# Reading a minibinder's interface with DinB, one mutant at a time

The starting design is a 68-residue minibinder that lays two helices against a mostly helical surface of its target, the damage-inducible protein DinB from Armatimonadota. All structures and binding changes here are a computational model's predictions, and none has been measured.

Target sequence: MTTLRDALIQGFEYDLWANLKWMAHLEQRGWPEPERGIFCHILAAQNTWELRLRGESPTSLVAPEPSEASLLDLHTRWVGSLEGDVERVIAYKRTTGEARSMSVHAIARHVINHGTYHRGELRGLCRAGGEEGFPETDMAGFFAS

Starting binder: PTTELQLESQMRILRFAQREVAEAEEEVRRSGRRGGASPGELRRLERLRRRLAALEALAKEMAEEMRQ

Backbone model:
Amino acid sequence: MTTLRDALIQGFEYDLWANLKWMAHLEQRGWPEPERGIFCHILAAQNTWELRLRGESPTSLVAPEPSEASLLDLHTRWVGSLEGDVERVIAYKRTTGEARSMSVHAIARHVINHGTYHRGELRGLCRAGGEEGFPETDMAGFFAS
Amino acid sequence: PTTELQLESQMRILRFAQREVAEAEEEVRRSGRRGGASPGELRRLERLRRRLAALEALAKEMAEEMRQ
């Protein structure tokens, strides 16, 4: 039986798969802007939200190095942060200092969706530039057997 | 320390990487029958193999950590 936690973990497995594909593509292209900034923003959000689950409130978004080691580290940290009660509510401050709260499972869903949103932005830039061979990272492609 | 959930997730990632290598190897074999794999196909296969080796090493470390 698939639990909410199991579904969230599988969502992060999808997110890792998609980010590895996009990272390989961007590395091959020499990390052009604005694509580098967009990809790093995906990682910064993952990093920042995981820190918020630990009770921290970073005052800025900090992206880890866009590398396979960083992506795997983020994944391991996220799976660990989904241990326990995913219904618990996390109090945090936005980087602007404004107080907010969200449940762990809502935060997890936001992070996964945020990644998909910005990979859509990357895809749009690649298509507008006439680029061929950019990654296809639709979630159905990951889960379909 | 490594948890059961972390290891289980790592094992699913490893299995996915194994499938990716197998698919890339088959693509290279098909291209060889048609006059040779492209440099891009060979670079992708090499990248996927390096990733698989790294994932195997990580999974072994995580499993060992759990047994202690």

The first helix makes most of the contacts. Q6 hydrogen-bonds to the backbone of target T76, S9 hydrogen-bonds to target E13 and H75, and R12 forms a salt bridge with that same glutamate. L5, I13 and F16 add nonpolar contact, and T3, in the preceding loop, reaches target E83. The second helix contributes R47, R51 and L55.

Each mutant is built from and compared with the template, meaning the best design so far. Mutations are always in the binder, and target residues are identified as such.

## The first helix's tip and the second helix

What happens with L5A, R33E and R44D together? L5 rests against target I9 and E83, while neither arginine has a steady contact. The mutant is expected to be a stronger binder, and it becomes the template. A5 only grazes target I9, V79 and E83, and the new acids make no lasting contact. The contacts don't explain the gain, though less bulk or a more negative overall charge might.

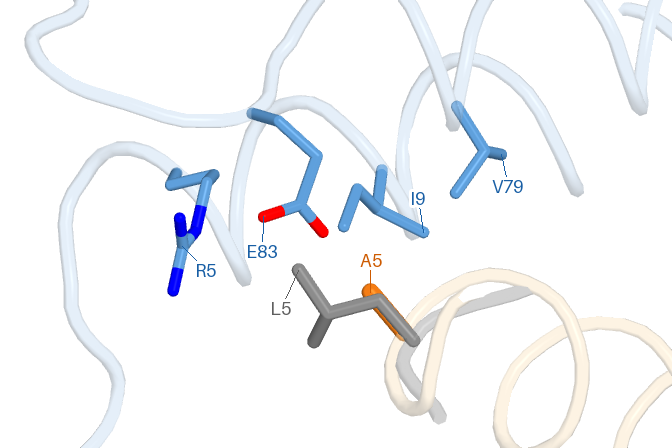
L5A beside target R5, I9, V79 and E83, with the old side chain gray, the new one orange and target residues blue. Only one of the repeated predictions is pictured each time, with dashes for its possible hydrogen bonds; only those that persist from model to model count as bonds in the text.

How does the template take S9R, R47I and L55A? S9 bonds to target E13 and H75, R47 lies against target A24, and L55 against target L72. Predicted binding is far weaker, and the model cannot place the binder reliably. Arginine may be too large for the serine's spot, but both helices change at once.

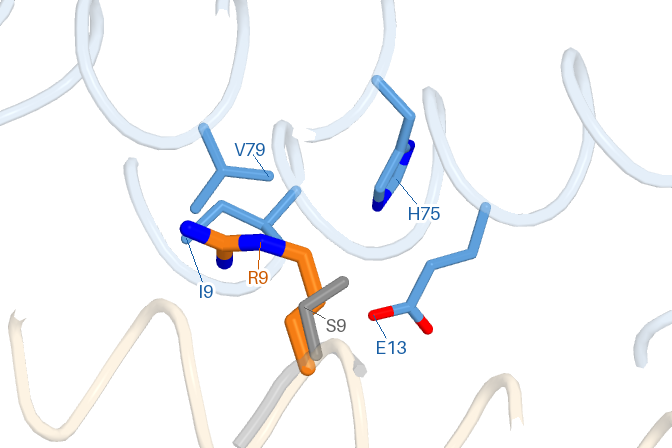
S9R overlaid on the template, with target I9, E13, H75 and V79.

What about R47I paired with Q10Y? Q10 just brushes target T76, and R47 touches target A24. This pair is predicted to weaken binding. Y10 lies against target L72, H75 and T76, hydrogen-bonding to T76 and the L72 backbone, and binder R43 reaches target Q28. However, I47 has no steady partner, I13 loses target L16, and L55 loses target L72. The ring may win its contacts at its neighbors' expense.

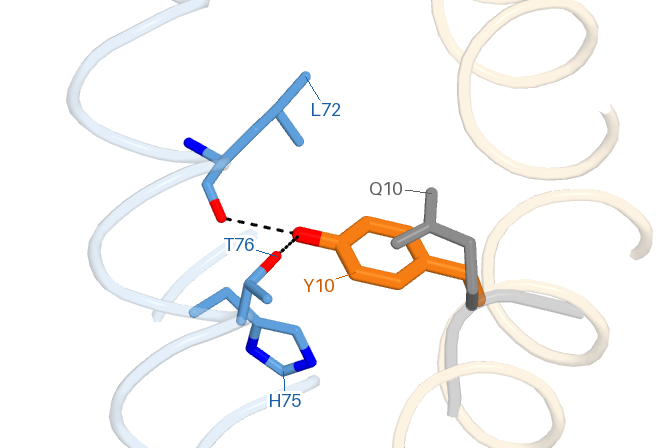
Q10Y with target L72, H75 and T76.

Where do F16E and R51K lead? F16 sits against target W17 and F142, while R51 lies along target L20 and forms a salt bridge with target E68. The mutant is expected to be a much weaker binder, with no dependable placement. Lysine keeps the positive charge, so the likelier culprit is an acid facing two aromatic rings.

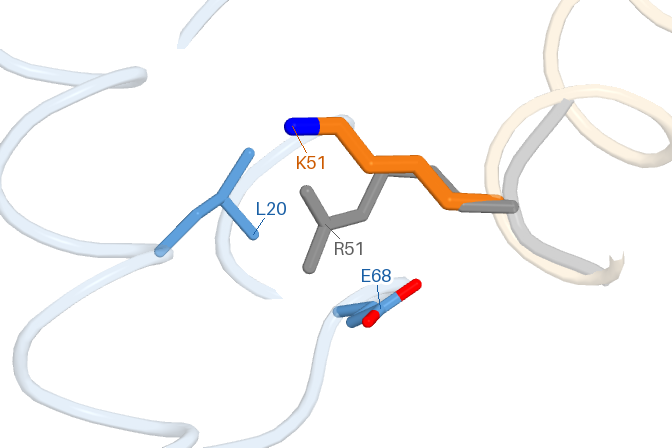
R51K overlaid on the template, with target L20 and E68.

## The middle of the first helix

What do T3S, I13K and R51L do? T3 hydrogen-bonds to target E83, I13 nestles against target L16 and H75, and R51 pairs with target E68. Binding is predicted to weaken sharply, and no clear arrangement emerges. Burying a lysine in the isoleucine's nonpolar spot could be costly, although a salt bridge goes as well.

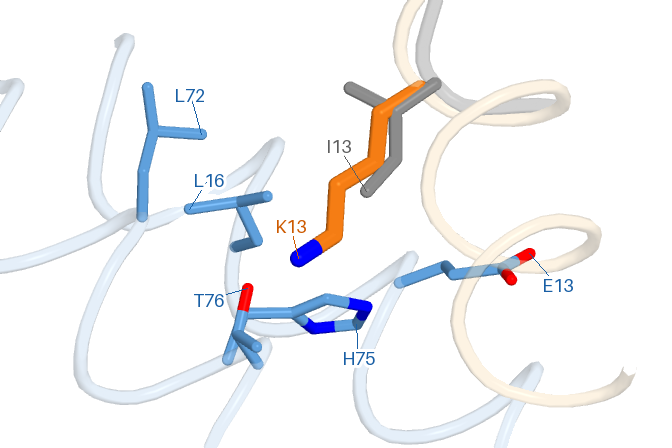
I13K overlaid on the template, with target E13, L16, L72, H75 and T76.

How do S9G and R51K fare together? The serine bonds to target E13 and H75, and the arginine meets target L20 and E68. Expected binding falls steeply, leaving the binder's position uncertain. Glycine has no hydroxyl and tends to loosen helices, either of which could matter, but lysine's role cannot be separated out.

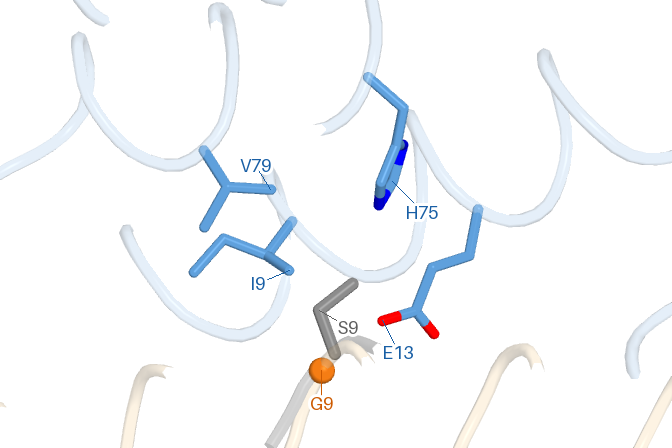
S9G overlaid on the template, with target I9, E13, H75 and V79.

And S9A with R19T? S9 has its two hydrogen bonds, whereas R19 only skims target S145. The model predicts a far weaker binder and settles on no binding mode. Alanine is small and suits a helix, and R19 contributes little contact, so this points toward the serine's hydroxyl itself being important.

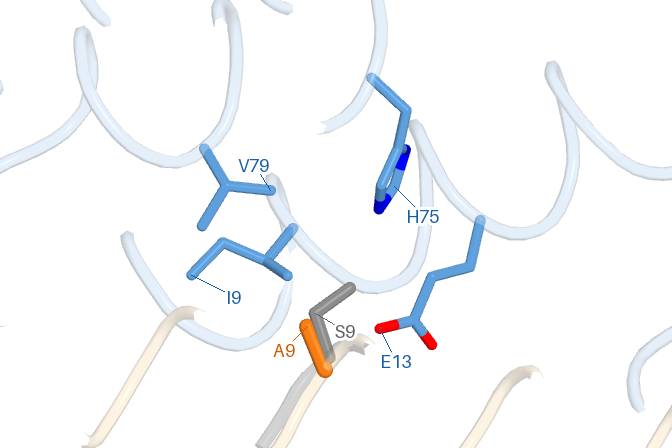
S9A overlaid on the template, with target I9, E13, H75 and V79.

## The aromatic patch and its neighbors

What comes of F16Y and R51L? F16 touches target W17 and F142, and R51 touches target L20 and E68. Predicted binding is about the same, so the template stays. Y16 keeps both aromatic partners and adds a hydrogen bond to target W17, while L51 hardly reaches the arginine's partners. Binder E20 gains a salt bridge with target K21, and R43 a hydrogen bond to target Q28. These may offset the lost salt bridge, which appears dispensable here.

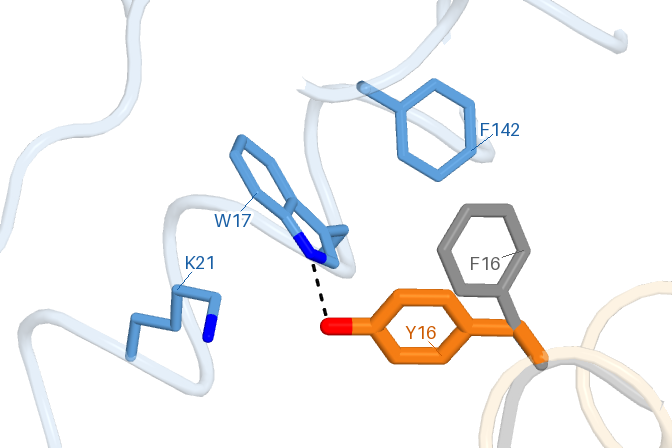
F16Y with target W17, K21 and F142.

What if S9P accompanies I13A? These neighbors, a helical turn apart, share target H75, with S9 also reaching target E13 and I13 reaching target L16. The pair is predicted to weaken binding greatly, and the complex is poorly defined. Proline probably disturbs the helix besides removing the hydroxyl, while alanine fills little of the isoleucine's space.

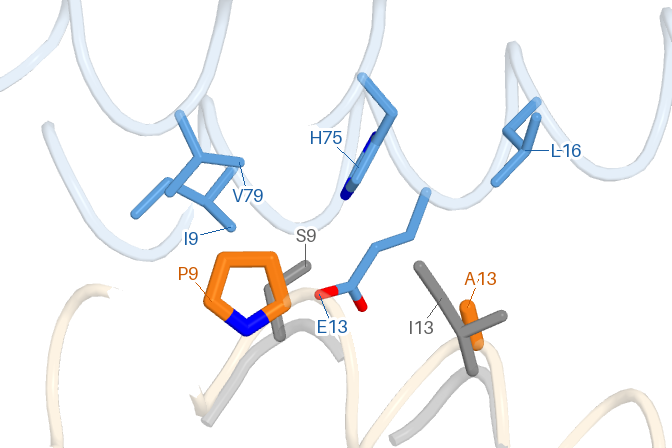
S9P and I13A overlaid on the template, with target I9, E13, L16, H75 and V79.

How about A5I, R12K and F16E? A5 lightly touches target I9, V79 and E83, R12 forms a salt bridge with target E13, and F16 meets target W17 and F142. A much weaker binder is expected, again without a trustworthy fit. F16E has now accompanied two large drops, suggesting the aromatic patch disfavors an acid, though the other mutations may contribute.

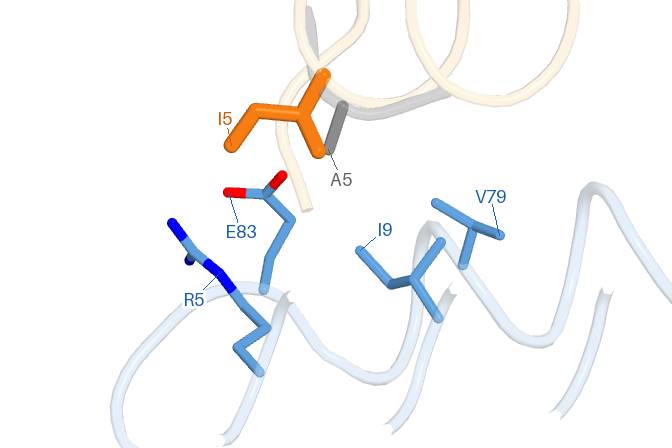
A5I overlaid on the template, with target R5, I9, V79 and E83.

## Around the target's E13 and H75

What follows from S9N and R47V? The serine links target E13 and H75, and the arginine leans on target A24. Predicted binding drops a long way, and the binder sits differently. N9 bonds to the backbone of target E13 and lies against target W17 and F142, while V47 has no steady contact. Being polar is apparently not enough to reproduce the serine's arrangement.

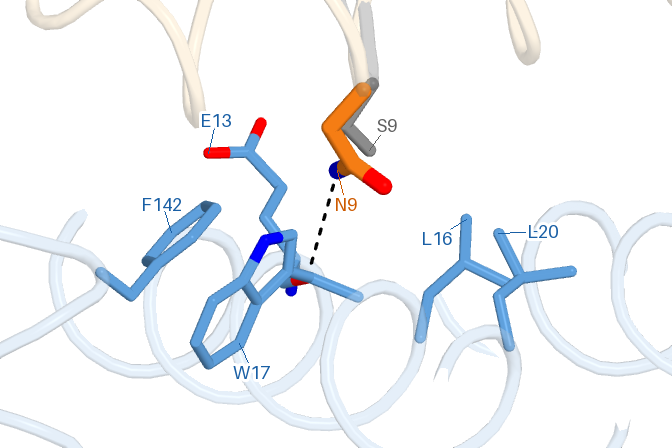
S9N with the two binders overlaid, beside target E13, L16, W17, L20 and F142.

Where does S9R end up when combined with A5Q? A5 grazes target I9, V79 and E83, one turn from the serine's bonds to target E13 and H75. This mutant is expected to bind far more weakly, and its placement is unreliable. Arginine could in principle pair with the glutamate, but two larger side chains may simply hold the helix away.

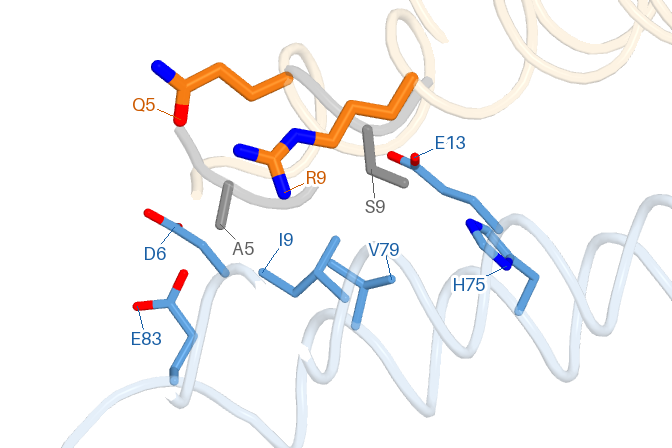
S9R and A5Q with target D6, I9, E13, H75, V79 and E83.

What do S9G, Q10A and I13F add up to? S9 bonds to target E13 and H75, Q10 brushes target T76, and I13 touches target L16 and H75. The trio is predicted to weaken binding severely, with no convincing docked structure. Losing the hydroxyl may be sufficient, so this says little about phenylalanine at position 13.

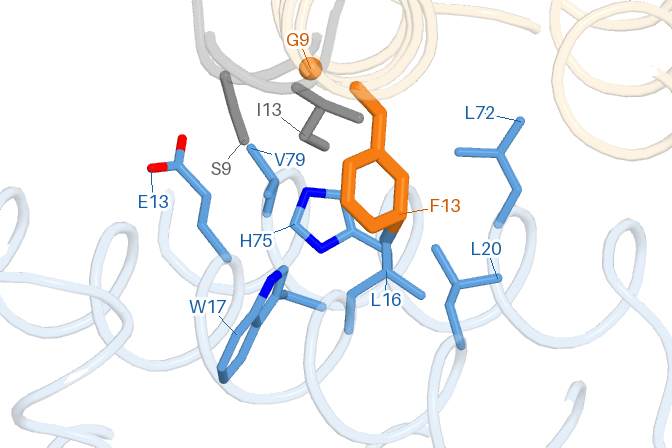
I13F and S9G with target E13, L16, W17, L20, L72, H75 and V79.

What is the effect of T2V, I13V and Q18L? Only I13 has steady contacts, with target L16 and H75. Expected binding is essentially unchanged, and the template is kept. V13 holds target L16 but loses H75, while V2 and L18 stay out of contact. S9 picks up target V79, and E20 pairs with target K21. Valine seems to preserve enough of the branched, nonpolar shape.

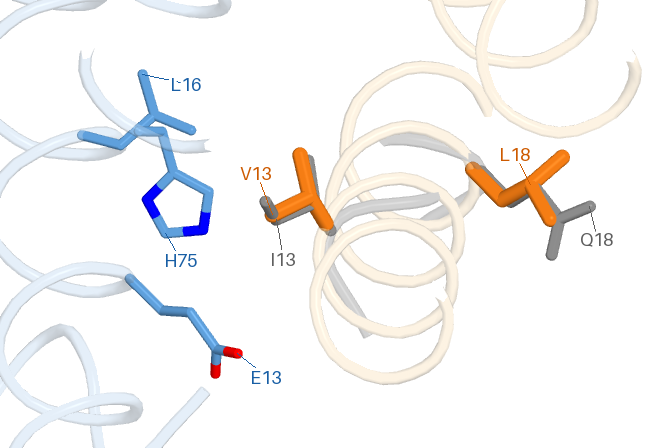
I13V and Q18L with target E13, L16 and H75.

## The flanks of the interface

What happens with F16G and E20S? F16 lies against target W17 and F142, and E20 is at the fringe of target W17 and K21. Predicted binding stays roughly level, and the template stands. Neither new residue makes a steady contact, so the ring appears optional. The trouble with F16E may therefore come from adding an acid rather than removing phenylalanine.

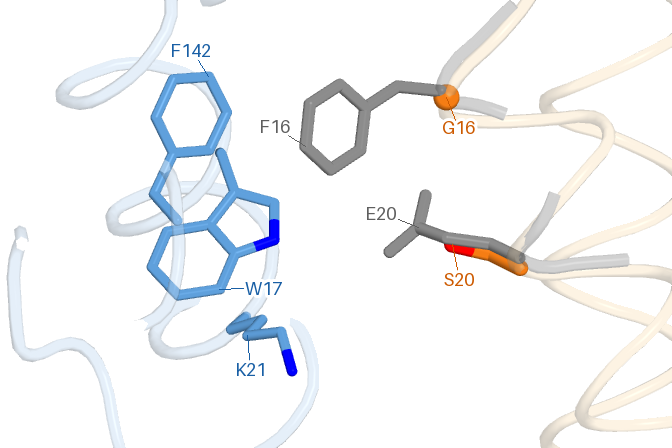
F16G and E20S with target W17, K21 and F142.

How do S9Y, F16L and E20M play out? S9 bonds to target E13 and H75, F16 meets target W17 and F142, and E20 skims target W17 and K21. The mutant is expected to be far weaker as a binder, with no settled position. Since positions 16 and 20 have tolerated change, suspicion falls on tyrosine, whose hydroxyl sits at the end of a bulky ring.

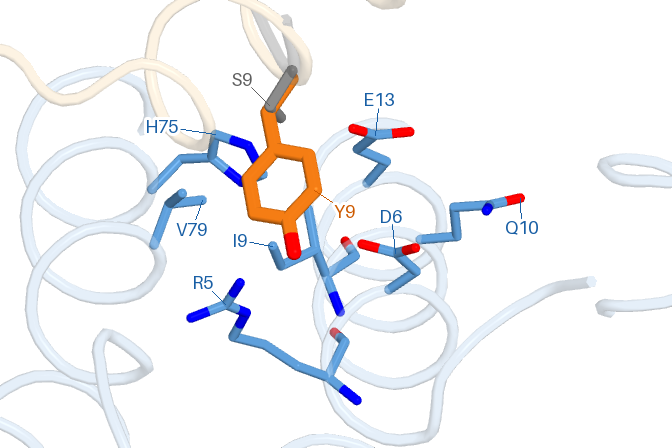
S9Y overlaid on the template, with target R5, D6, I9, Q10, E13, H75 and V79.

What about E20N with L55D? E20 makes glancing contact with target W17 and K21, and L55 rests on target L72. These mutations are predicted to weaken binding heavily, and the model finds no firm fit. Given that E20S was tolerated, the likelier cause is aspartate replacing a leucine-to-leucine contact with a charge.

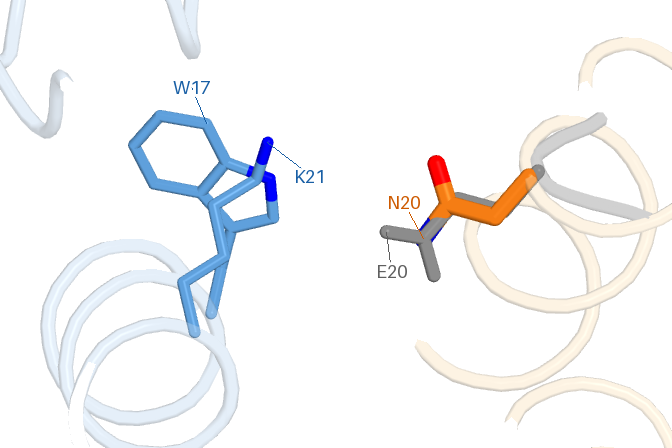
E20N overlaid on the template, with target W17 and K21.

What do Q10V and F16I bring? Q10 brushes target T76, and F16 touches target W17 and F142. The pair is predicted to strengthen binding, and this mutant becomes the template. V10 still only grazes target T76, I16 keeps just target F142, and Q6 no longer lies against target T76. The shorter contact list doesn't explain the gain. Compact nonpolar side chains may let the helix settle better, but neither mutation can be credited alone.

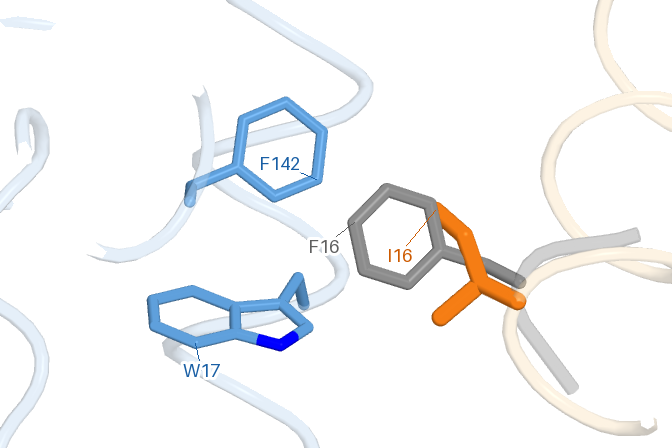
F16I with target W17 and F142.

How does this template respond to S9R, V10L and R43N? S9 bonds to target E13 and H75, while V10 and R43 lightly touch target T76 and Q28, respectively. Expected binding is far weaker, and the binder cannot be placed with confidence. The other two positions contribute little contact, so replacing the serine is again the likeliest cause.

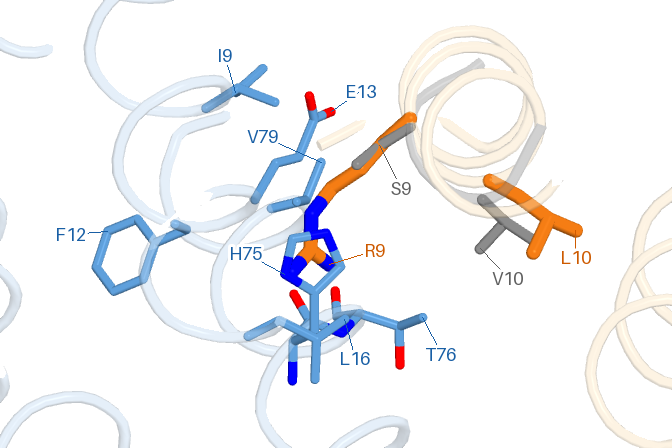
S9R and V10L overlaid on the template, with target I9, F12, E13, L16, H75, T76 and V79.

## What the DinB surface asks for

The best design carries L5A, R33E and R44D, plus Q10V and F16I. It has a confidently modelled interface and is expected to be a much stronger binder than the starting design.

Final binder: PTTEAQLESVMRILRIAQREVAEAEEEVRRSGERGGASPGELRDLERLRRRLAALEALAKEMAEEMRQ

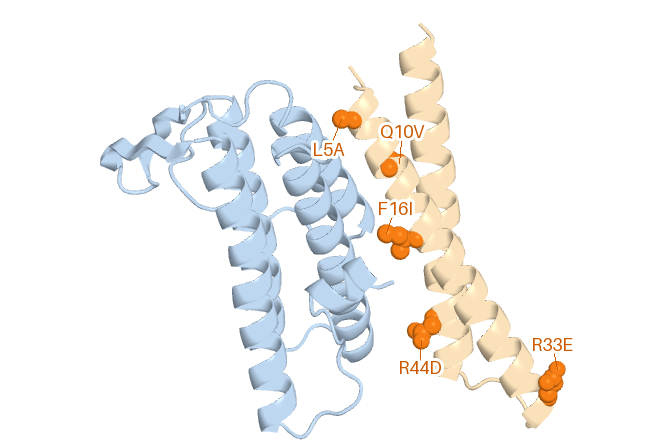
The final complex, with the target pale blue, the binder pale orange and side chains that differ from the start as orange spheres.

Above all, the predictions favor serine at binder position 9, bonding to target E13 and H75. Every mutant that replaces it is predicted to bind far more weakly, although each carries other mutations too. Around it, the best design keeps Q6 on the backbone of target T76 and R12 paired with target E13.

The predictions also favor isoleucine or valine at position 13 against target L16, and leucine at position 55 against target L72. R47 and R51 complete the second helix's contacts, at target A24 and at target L20 and E68, though R51 can be replaced in at least one combination. The flanks need little bulk: alanine at 5, valine at 10 and isoleucine at 16, facing target F142.

The changes to avoid, as far as combined mutations can show, are any replacement of S9, a charge at positions 13, 16 or 55, and a large ring at position 10. This surface seems to reward an undisturbed polar anchor with modest nonpolar packing around it, more than it rewards extra contacts.